The target was the late competence development protein ComFB from Burkholderiales: MSSEFAGIRNYQERAVFDAVRTWRDHYPLISDDLLPDVACVALNRLPARYIRHEVDLVFYQSEKERLMAERLVASAVGFAFEFVQARTAMRARA

The starting design was an 84-residue minibinder: MSFRELAESLARLFNYLAEETGDPEYRRVYRKAARKIRELGKRPISAEVRRKLSELYEDLKTIGEEEAVELAEFLVRFADRIAQ

A model of the two together, with the target as the first chain:
Amino acid sequence: MSSEFAGIRNYQERAVFDAVRTWRDHYPLISDDLLPDVACVALNRLPARYIRHEVDLVFYQSEKERLMAERLVASAVGFAFEFVQARTAMRARA
Amino acid sequence: MSFRELAESLARLFNYLAEETGDPEYRRVYRKAARKIRELGKRPISAEVRRKLSELYEDLKTIGEEEAVELAEFLVRFADRIAQ
């Protein structure tokens, strides 16, 4: 069911979800059911960018801005995996 | 995950925080924390290592950034549990 707000999304979501899927094999200690936790941590470390239409960003984004955005996403996802891994190790020893 | 492996992971996390912060004082503190954590992680857990980790935790609490404090708490709790 659609609402008048259904088309609003955080632009970072696709990049973060793709990055989490790509890097998951580097963190075999993190079970698949924790990947949403990783994604949440990563999203919360990025400046939110709410859009309705992807063209609003792509049309005005320079190559430098695109590369910087990619580096920010990679850094946030790297942090998120390390953070969730450390937190899980602590809980497993409880 | 061993104490050394957790220490390496947390050192990397402090380096992520140092890269993110715009405050040069926080950056310096996070870089120093990363180096100290990595150094302590190479040593067997002892009362001295645990005490130094607790001192680091107390120092980071004065900064007040929630994520840094949480990361330091992970280390202290982990070292305490392995010592048991």

The site lay mainly along a helical stretch of the target from Ser75 to Arg93, with Arg45 nearby. The binder faced it with helices 1 and 4. All structures here were computed, and every verdict on binding is a prediction drawn from a modeled interface, not a measurement. Each mutation was made in the working design, the best binder up to that point.

## Mutant 1: position 20

Changing glutamate 20 to glutamine gave a poorer predicted binder. The glutamate, in helix 1, had formed a salt bridge with target Arg45, and the mutant could not be placed reliably. Glutamine is similar in size but neutral, so the charge probably mattered.

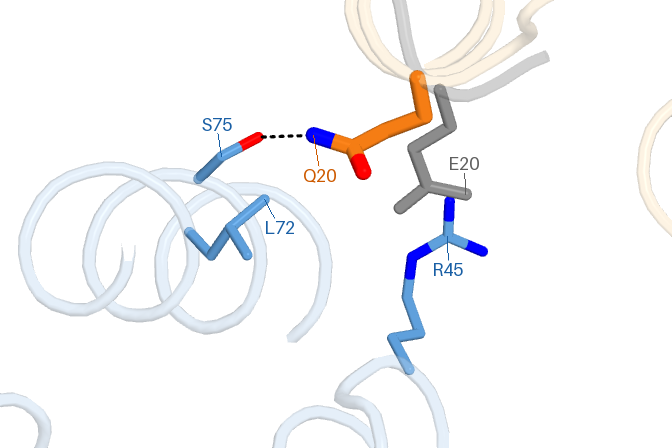
Glutamate 20 (gray) to glutamine (orange), with target Arg45, Leu72 and Ser75 in blue. The close-ups each come from a single predicted structure, whose polar contacts are dashed; a bond that most other predictions lack is treated as absent in the text.

## Mutant 2: position 16

Tyrosine 16 to phenylalanine left predicted binding about the same and was not kept. Without its hydroxyl, this helix 1 ring lost touch with target Ser75 but still lay against Gly78 and Phe79, suggesting that the hydroxyl added little.

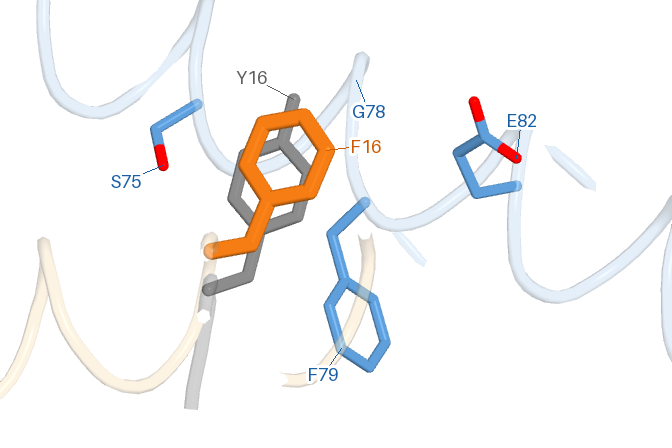
Tyrosine 16 to phenylalanine, with target Ser75, Gly78, Phe79 and Glu82.

## Mutant 3: position 13

With leucine 13 changed to tyrosine, the design was predicted to bind much more weakly. The leucine had reached from helix 1 to nestle against target Phe79, Glu82 and Phe83. No dependable pose emerged for tyrosine, perhaps because its ring did not fit there.

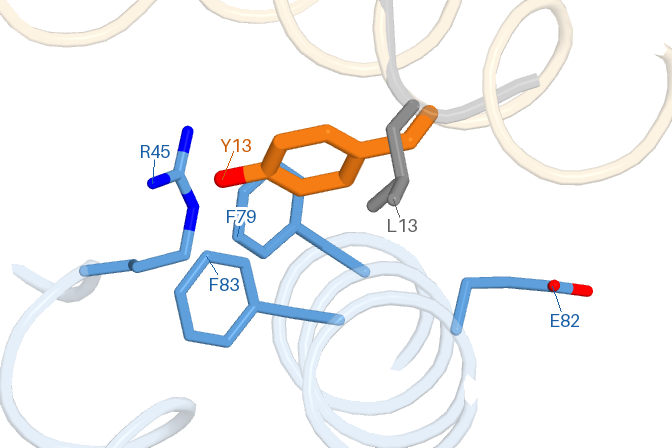
Leucine 13 to tyrosine, laid onto the working design's pose, with target Arg45, Phe79, Glu82 and Phe83.

## Mutant 4: position 13

Leucine 13 to glutamine made a far poorer predicted binder. Its placement on the target was uncertain. A polar amide is probably a bad substitute for leucine's hydrocarbon beside the rings of target Phe79 and Phe83.

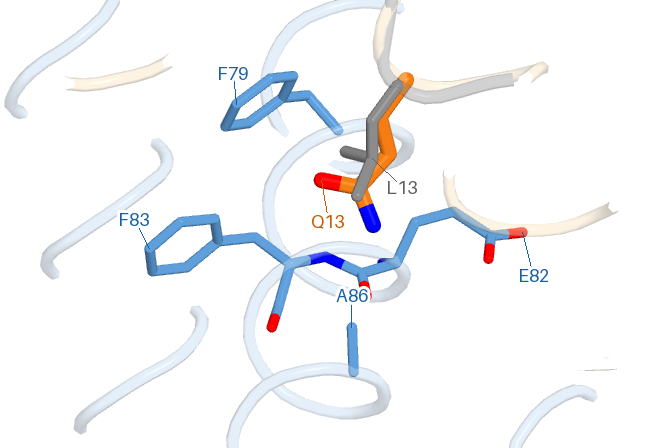
Leucine 13 to glutamine, laid onto the working design's pose, with target Phe79, Glu82, Phe83 and Ala86.

## Mutant 5: position 13

Predicted binding fell sharply on changing leucine 13 to tryptophan. The model found no convincing arrangement to replace leucine's packing. Tryptophan is largely hydrophobic but much bulkier, so hydrophobicity alone seemed insufficient here.

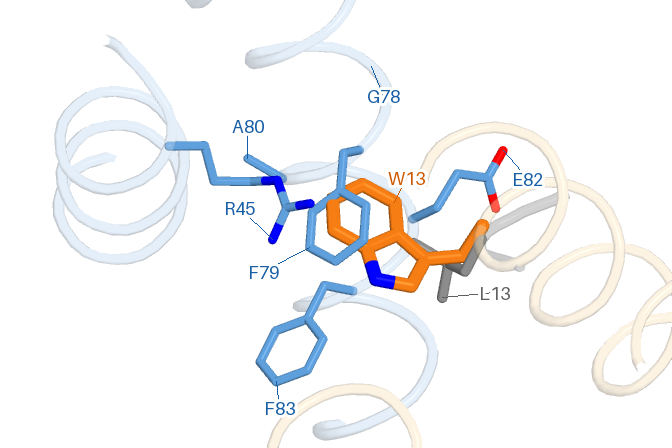
Leucine 13 to tryptophan, laid onto the working design's pose, with target residues including Phe79, Glu82 and Phe83.

## Mutant 6: position 67

The glutamate 67 to phenylalanine mutant was predicted to bind more weakly. From helix 4, the glutamate had made its own salt bridge to target Arg45. The mutant's pose was unresolved, but losing that charge pairing is a plausible cause.

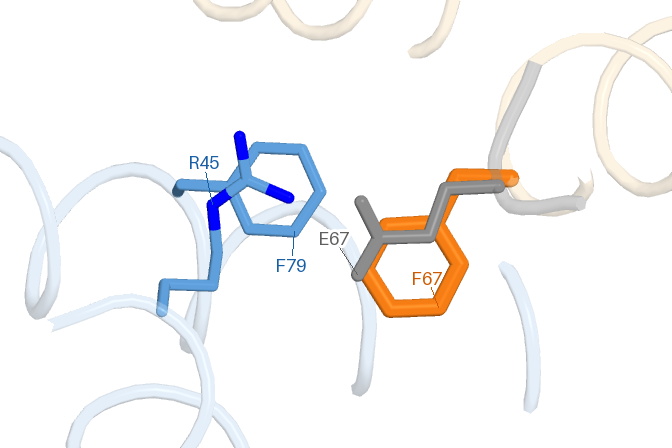
Glutamate 67 to phenylalanine, with target Arg45 and Phe79.

## Mutant 7: position 9

Serine 9 to arginine produced a much poorer predicted binder. The serine, in helix 1, had hydrogen-bonded to target Glu82. Arginine could in principle pair with that acid, yet no reliable complex emerged, and it may have been too long for the space.

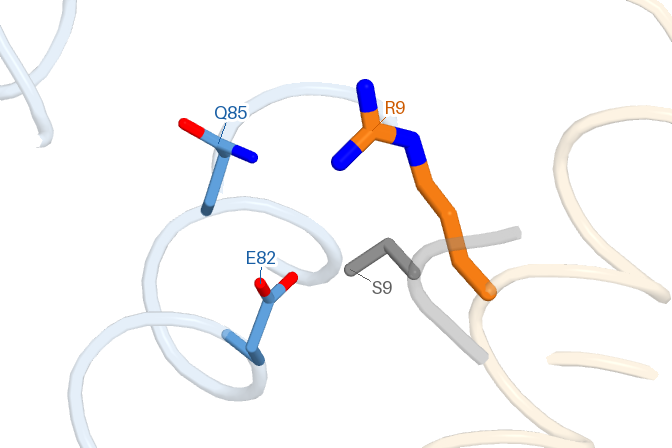
Serine 9 to arginine, with target Glu82 and Gln85.

## Mutant 8: position 74

Phenylalanine 74 to methionine gave a better predicted binder, which became the working design. This helix 4 position touched target Phe83, Arg87 and Met90 both before and after. Elsewhere, binder Arg12 gained packing against target Glu82, while binder Arg77 lost contact with target Met90. These contacts do not clearly explain the gain.

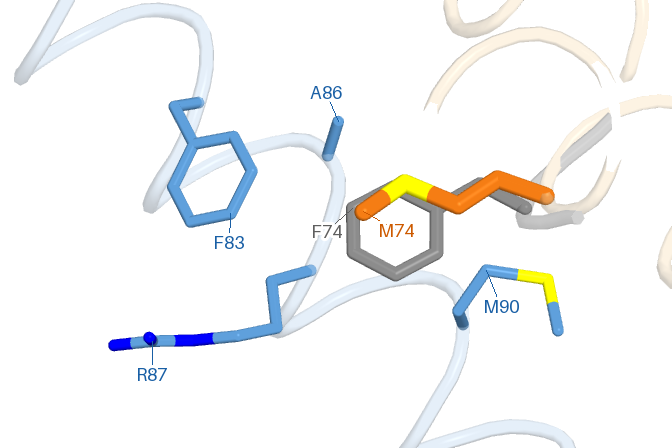
Phenylalanine 74 to methionine, with target Phe83, Ala86, Arg87 and Met90.

## Mutant 9: position 1

Changing methionine 1 to tyrosine weakened predicted binding. This loop residue still rested on target Gln85 and Ala89, and added a hydrogen bond to Gln85 and a backbone hydrogen bond to target Arg93. However, binder Arg12 and Met74 lost their packing against target Glu82 and Phe83, respectively, which may have outweighed the new bonds.

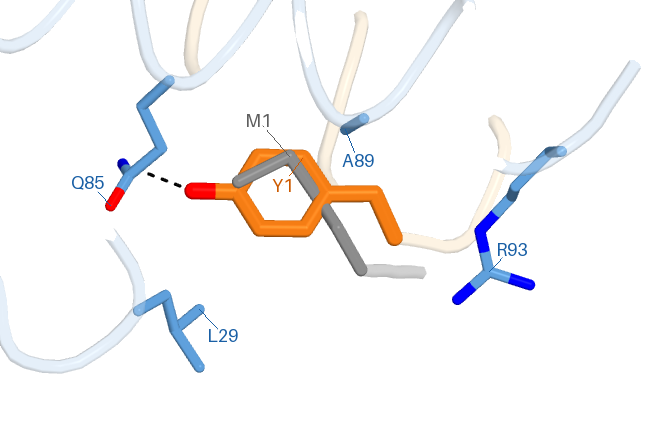
Methionine 1 to tyrosine, with target Leu29, Gln85, Ala89 and Arg93.

## Mutant 10: position 13

A far poorer predicted binder came from changing leucine 13 to glutamate. There was no trustworthy pose. In leucine's place, a carboxylate would sit beside target Phe79, Phe83 and the like-charged Glu82, probably an unfavorable setting.

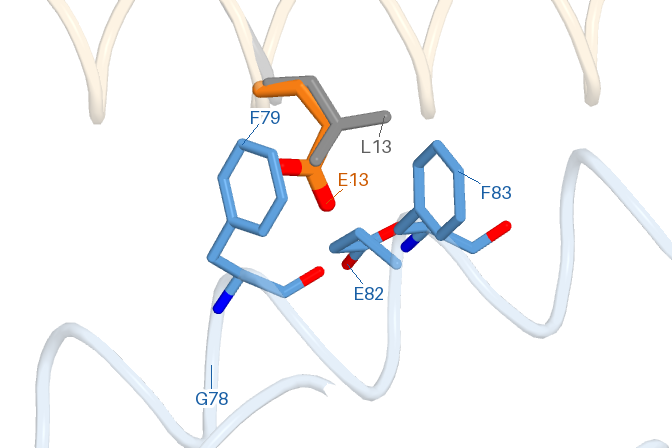
Leucine 13 to glutamate, laid onto the working design's pose, with target Gly78, Phe79, Glu82 and Phe83.

## Mutant 11: position 20

With glutamate 20 changed to aspartate, the design was predicted to bind more weakly. The shorter acid kept the salt bridge to target Arg45 and added a hydrogen bond to target Ser75, so the contacts do not explain the loss. Together with the glutamine result, this suggests that both length and charge mattered.

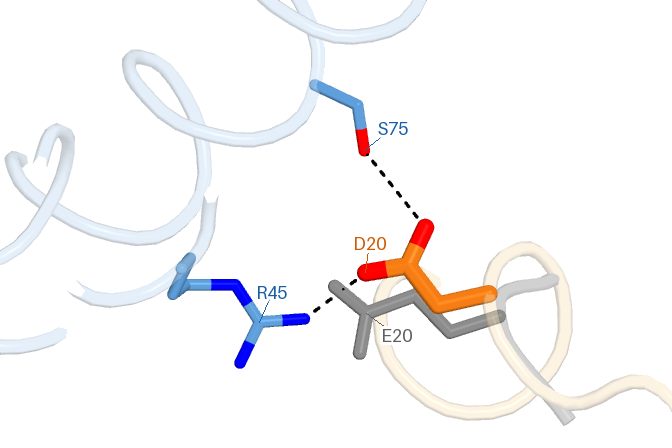
Glutamate 20 to aspartate, with target Arg45 and Ser75.

## Mutant 12: position 13

Leucine 13 to glutamine, now in the design carrying Met74, again gave a far poorer predicted binder. The pose was once more uncertain. The improvement in helix 4 apparently could not compensate for losing leucine's packing in helix 1.

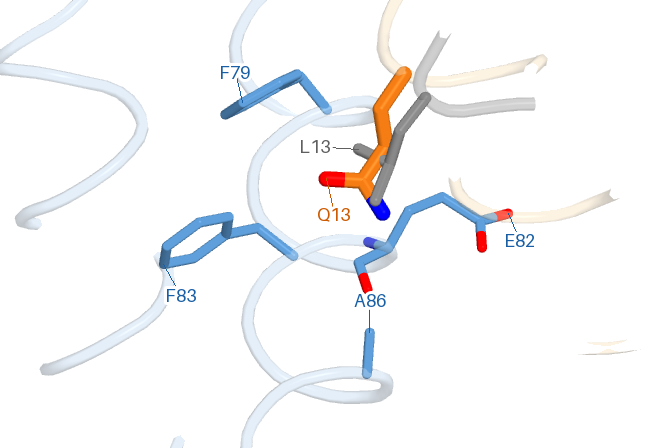
Leucine 13 to glutamine, with target Phe79, Glu82, Phe83 and Ala86.

## Mutant 13: position 74

The methionine 74 to leucine mutant was predicted to bind much more weakly. Leucine retained contact with target Met90 but no longer met Phe83 or Arg87. Although hydrophobic, its shorter, branched side chain seemed unable to span this patch.

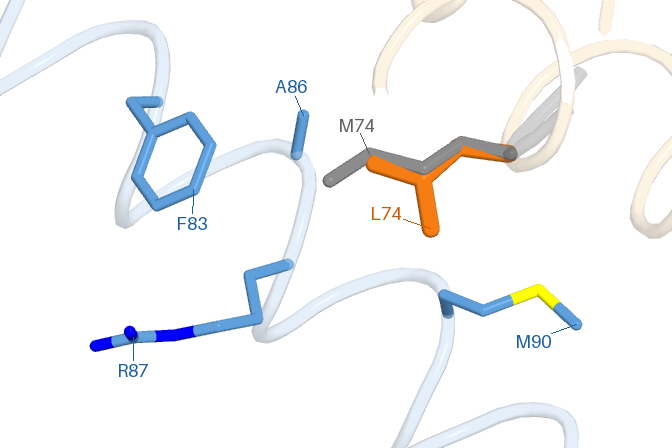
Methionine 74 to leucine, with target Phe83, Ala86, Arg87 and Met90.

## Mutant 14: position 16

Tyrosine 16 to glutamine yielded a poorer predicted binder. Glutamine hydrogen-bonded to the side chain and backbone of target Ser75 and still touched Phe79, but left Gly78. Binder Arg77 regained target Met90, while binder Arg12 lost its packing against target Glu82. Since phenylalanine was tolerated, a flat ring over the target's glycine was probably worth more than these hydrogen bonds.

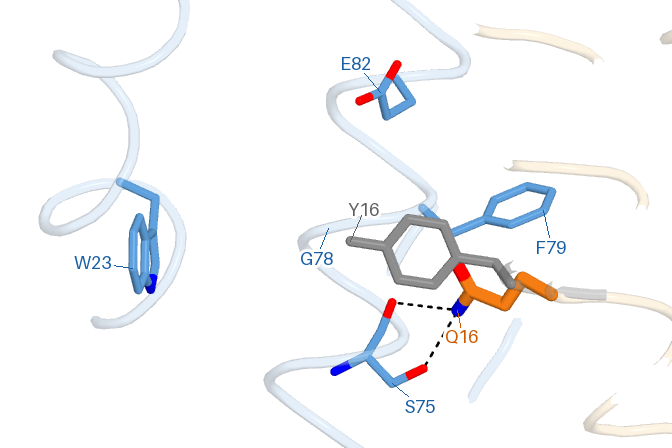
Tyrosine 16 to glutamine, with target residues including Ser75, Gly78 and Phe79.

## Mutant 15: position 78

Predicted binding weakened on changing phenylalanine 78 to leucine. The ring, in helix 4, had lain against target Met90 and Arg93, whereas leucine reached only Met90. The smaller side chain probably covered less of the target.

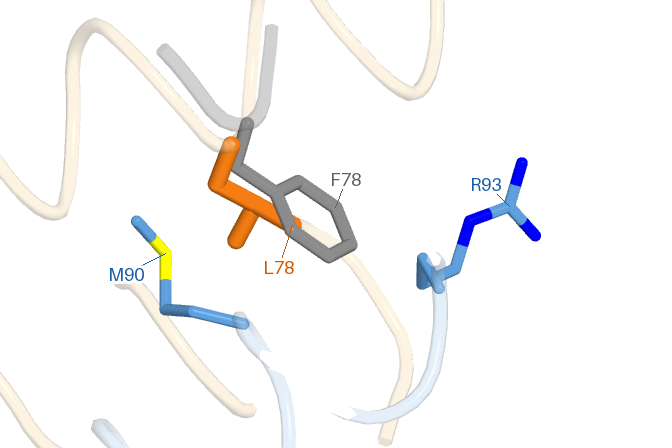
Phenylalanine 78 to leucine, with target Met90 and Arg93.

## Mutant 16: position 74

With methionine 74 changed to tryptophan, the mutant was predicted to bind far more tightly and became the working design. Tryptophan kept the contacts with target Phe83, Arg87 and Met90 and added Ala86. Binder Ser9 also gained a hydrogen bond to target Gln85, and binder Arg77 again met target Met90. The broad indole ring likely filled this patch more completely.

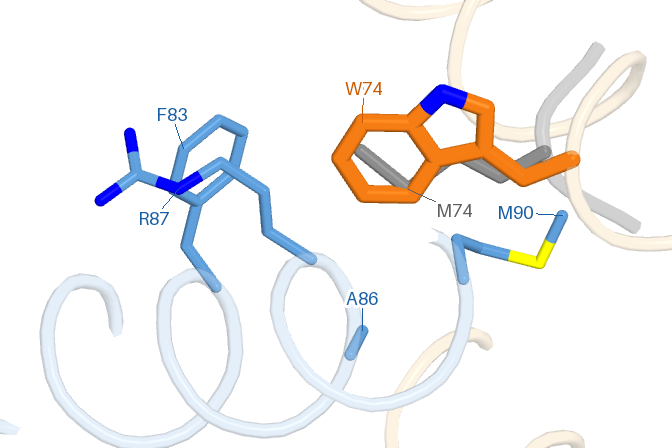
Methionine 74 to tryptophan, with target Phe83, Ala86, Arg87 and Met90.

## Mutant 17: position 13

Leucine 13 to isoleucine made a much poorer predicted binder. Isoleucine still touched target Phe79, Glu82 and Phe83, but other contacts shifted. Binder Trp74 exchanged target Phe83 and Ala86 for Arg91, and binder Ser9 lost its bond to target Gln85. Binder Leu6 and Glu67 picked up target Met90 and Phe83, respectively. Branching closer to the backbone may have nudged the interface into a worse fit.

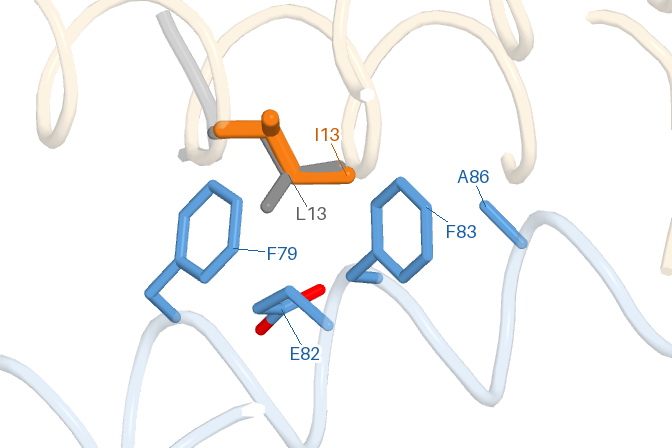
Leucine 13 to isoleucine, with target Phe79, Glu82, Phe83 and Ala86.

## Mutant 18: position 55

Glutamate 55 to alanine left predicted binding essentially unchanged and was not carried forward. Neither side chain at this helix 3 position made lasting contact with the target, which probably explains the indifference.

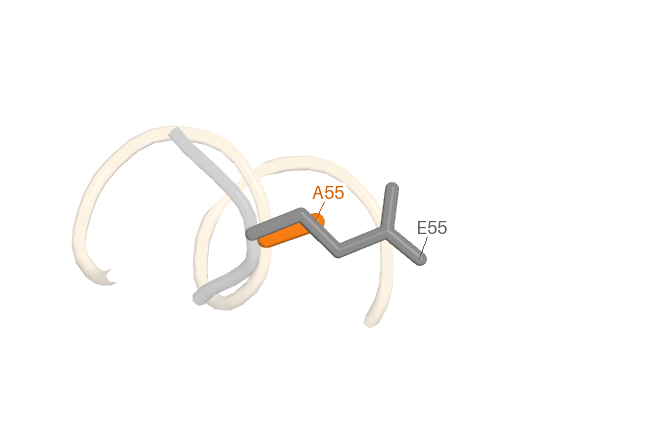
Glutamate 55 to alanine, with no target residue near enough to be drawn.

## The final design and what the predictions favor

The best design was mutant 16, a far better predicted binder than the start, from which it differed only by phenylalanine 74 to tryptophan: MSFRELAESLARLFNYLAEETGDPEYRRVYRKAARKIRELGKRPISAEVRRKLSELYEDLKTIGEEEAVELAEWLVRFADRIAQ

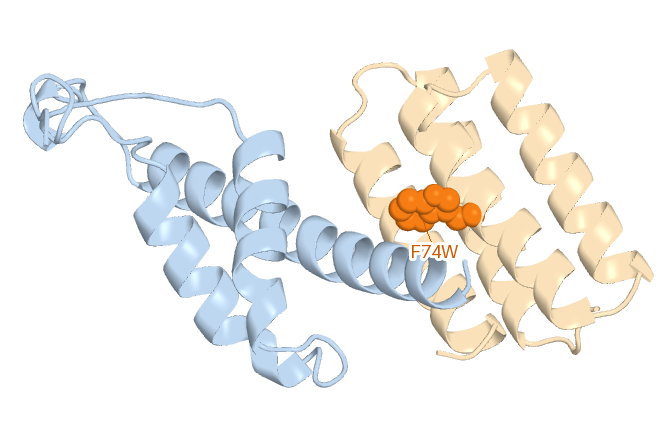
The final complex, with the target pale blue, the binder pale orange and binder Trp74 as orange spheres.

The predictions favored a hydrophobic center built on binder positions 13 and 74. Position 13 needed leucine against target Phe79, Glu82 and Phe83; aromatic, polar and acidic replacements, and even isoleucine, fared far worse. Position 74 rewarded reach and breadth across target Phe83, Ala86, Arg87 and Met90. Tryptophan did best, methionine outperformed phenylalanine, and leucine was costly.

Around this center, the models preferred aromatic rings at binder position 16, over target Gly78 and Phe79, and at position 78, against target Met90. They also favored glutamates at positions 20 and 67 to pair with target Arg45, serine over arginine at position 9 beside target Glu82, and methionine over tyrosine at position 1. They argued against removing those acids, shortening Glu20, or giving up close packing for extra hydrogen bonds.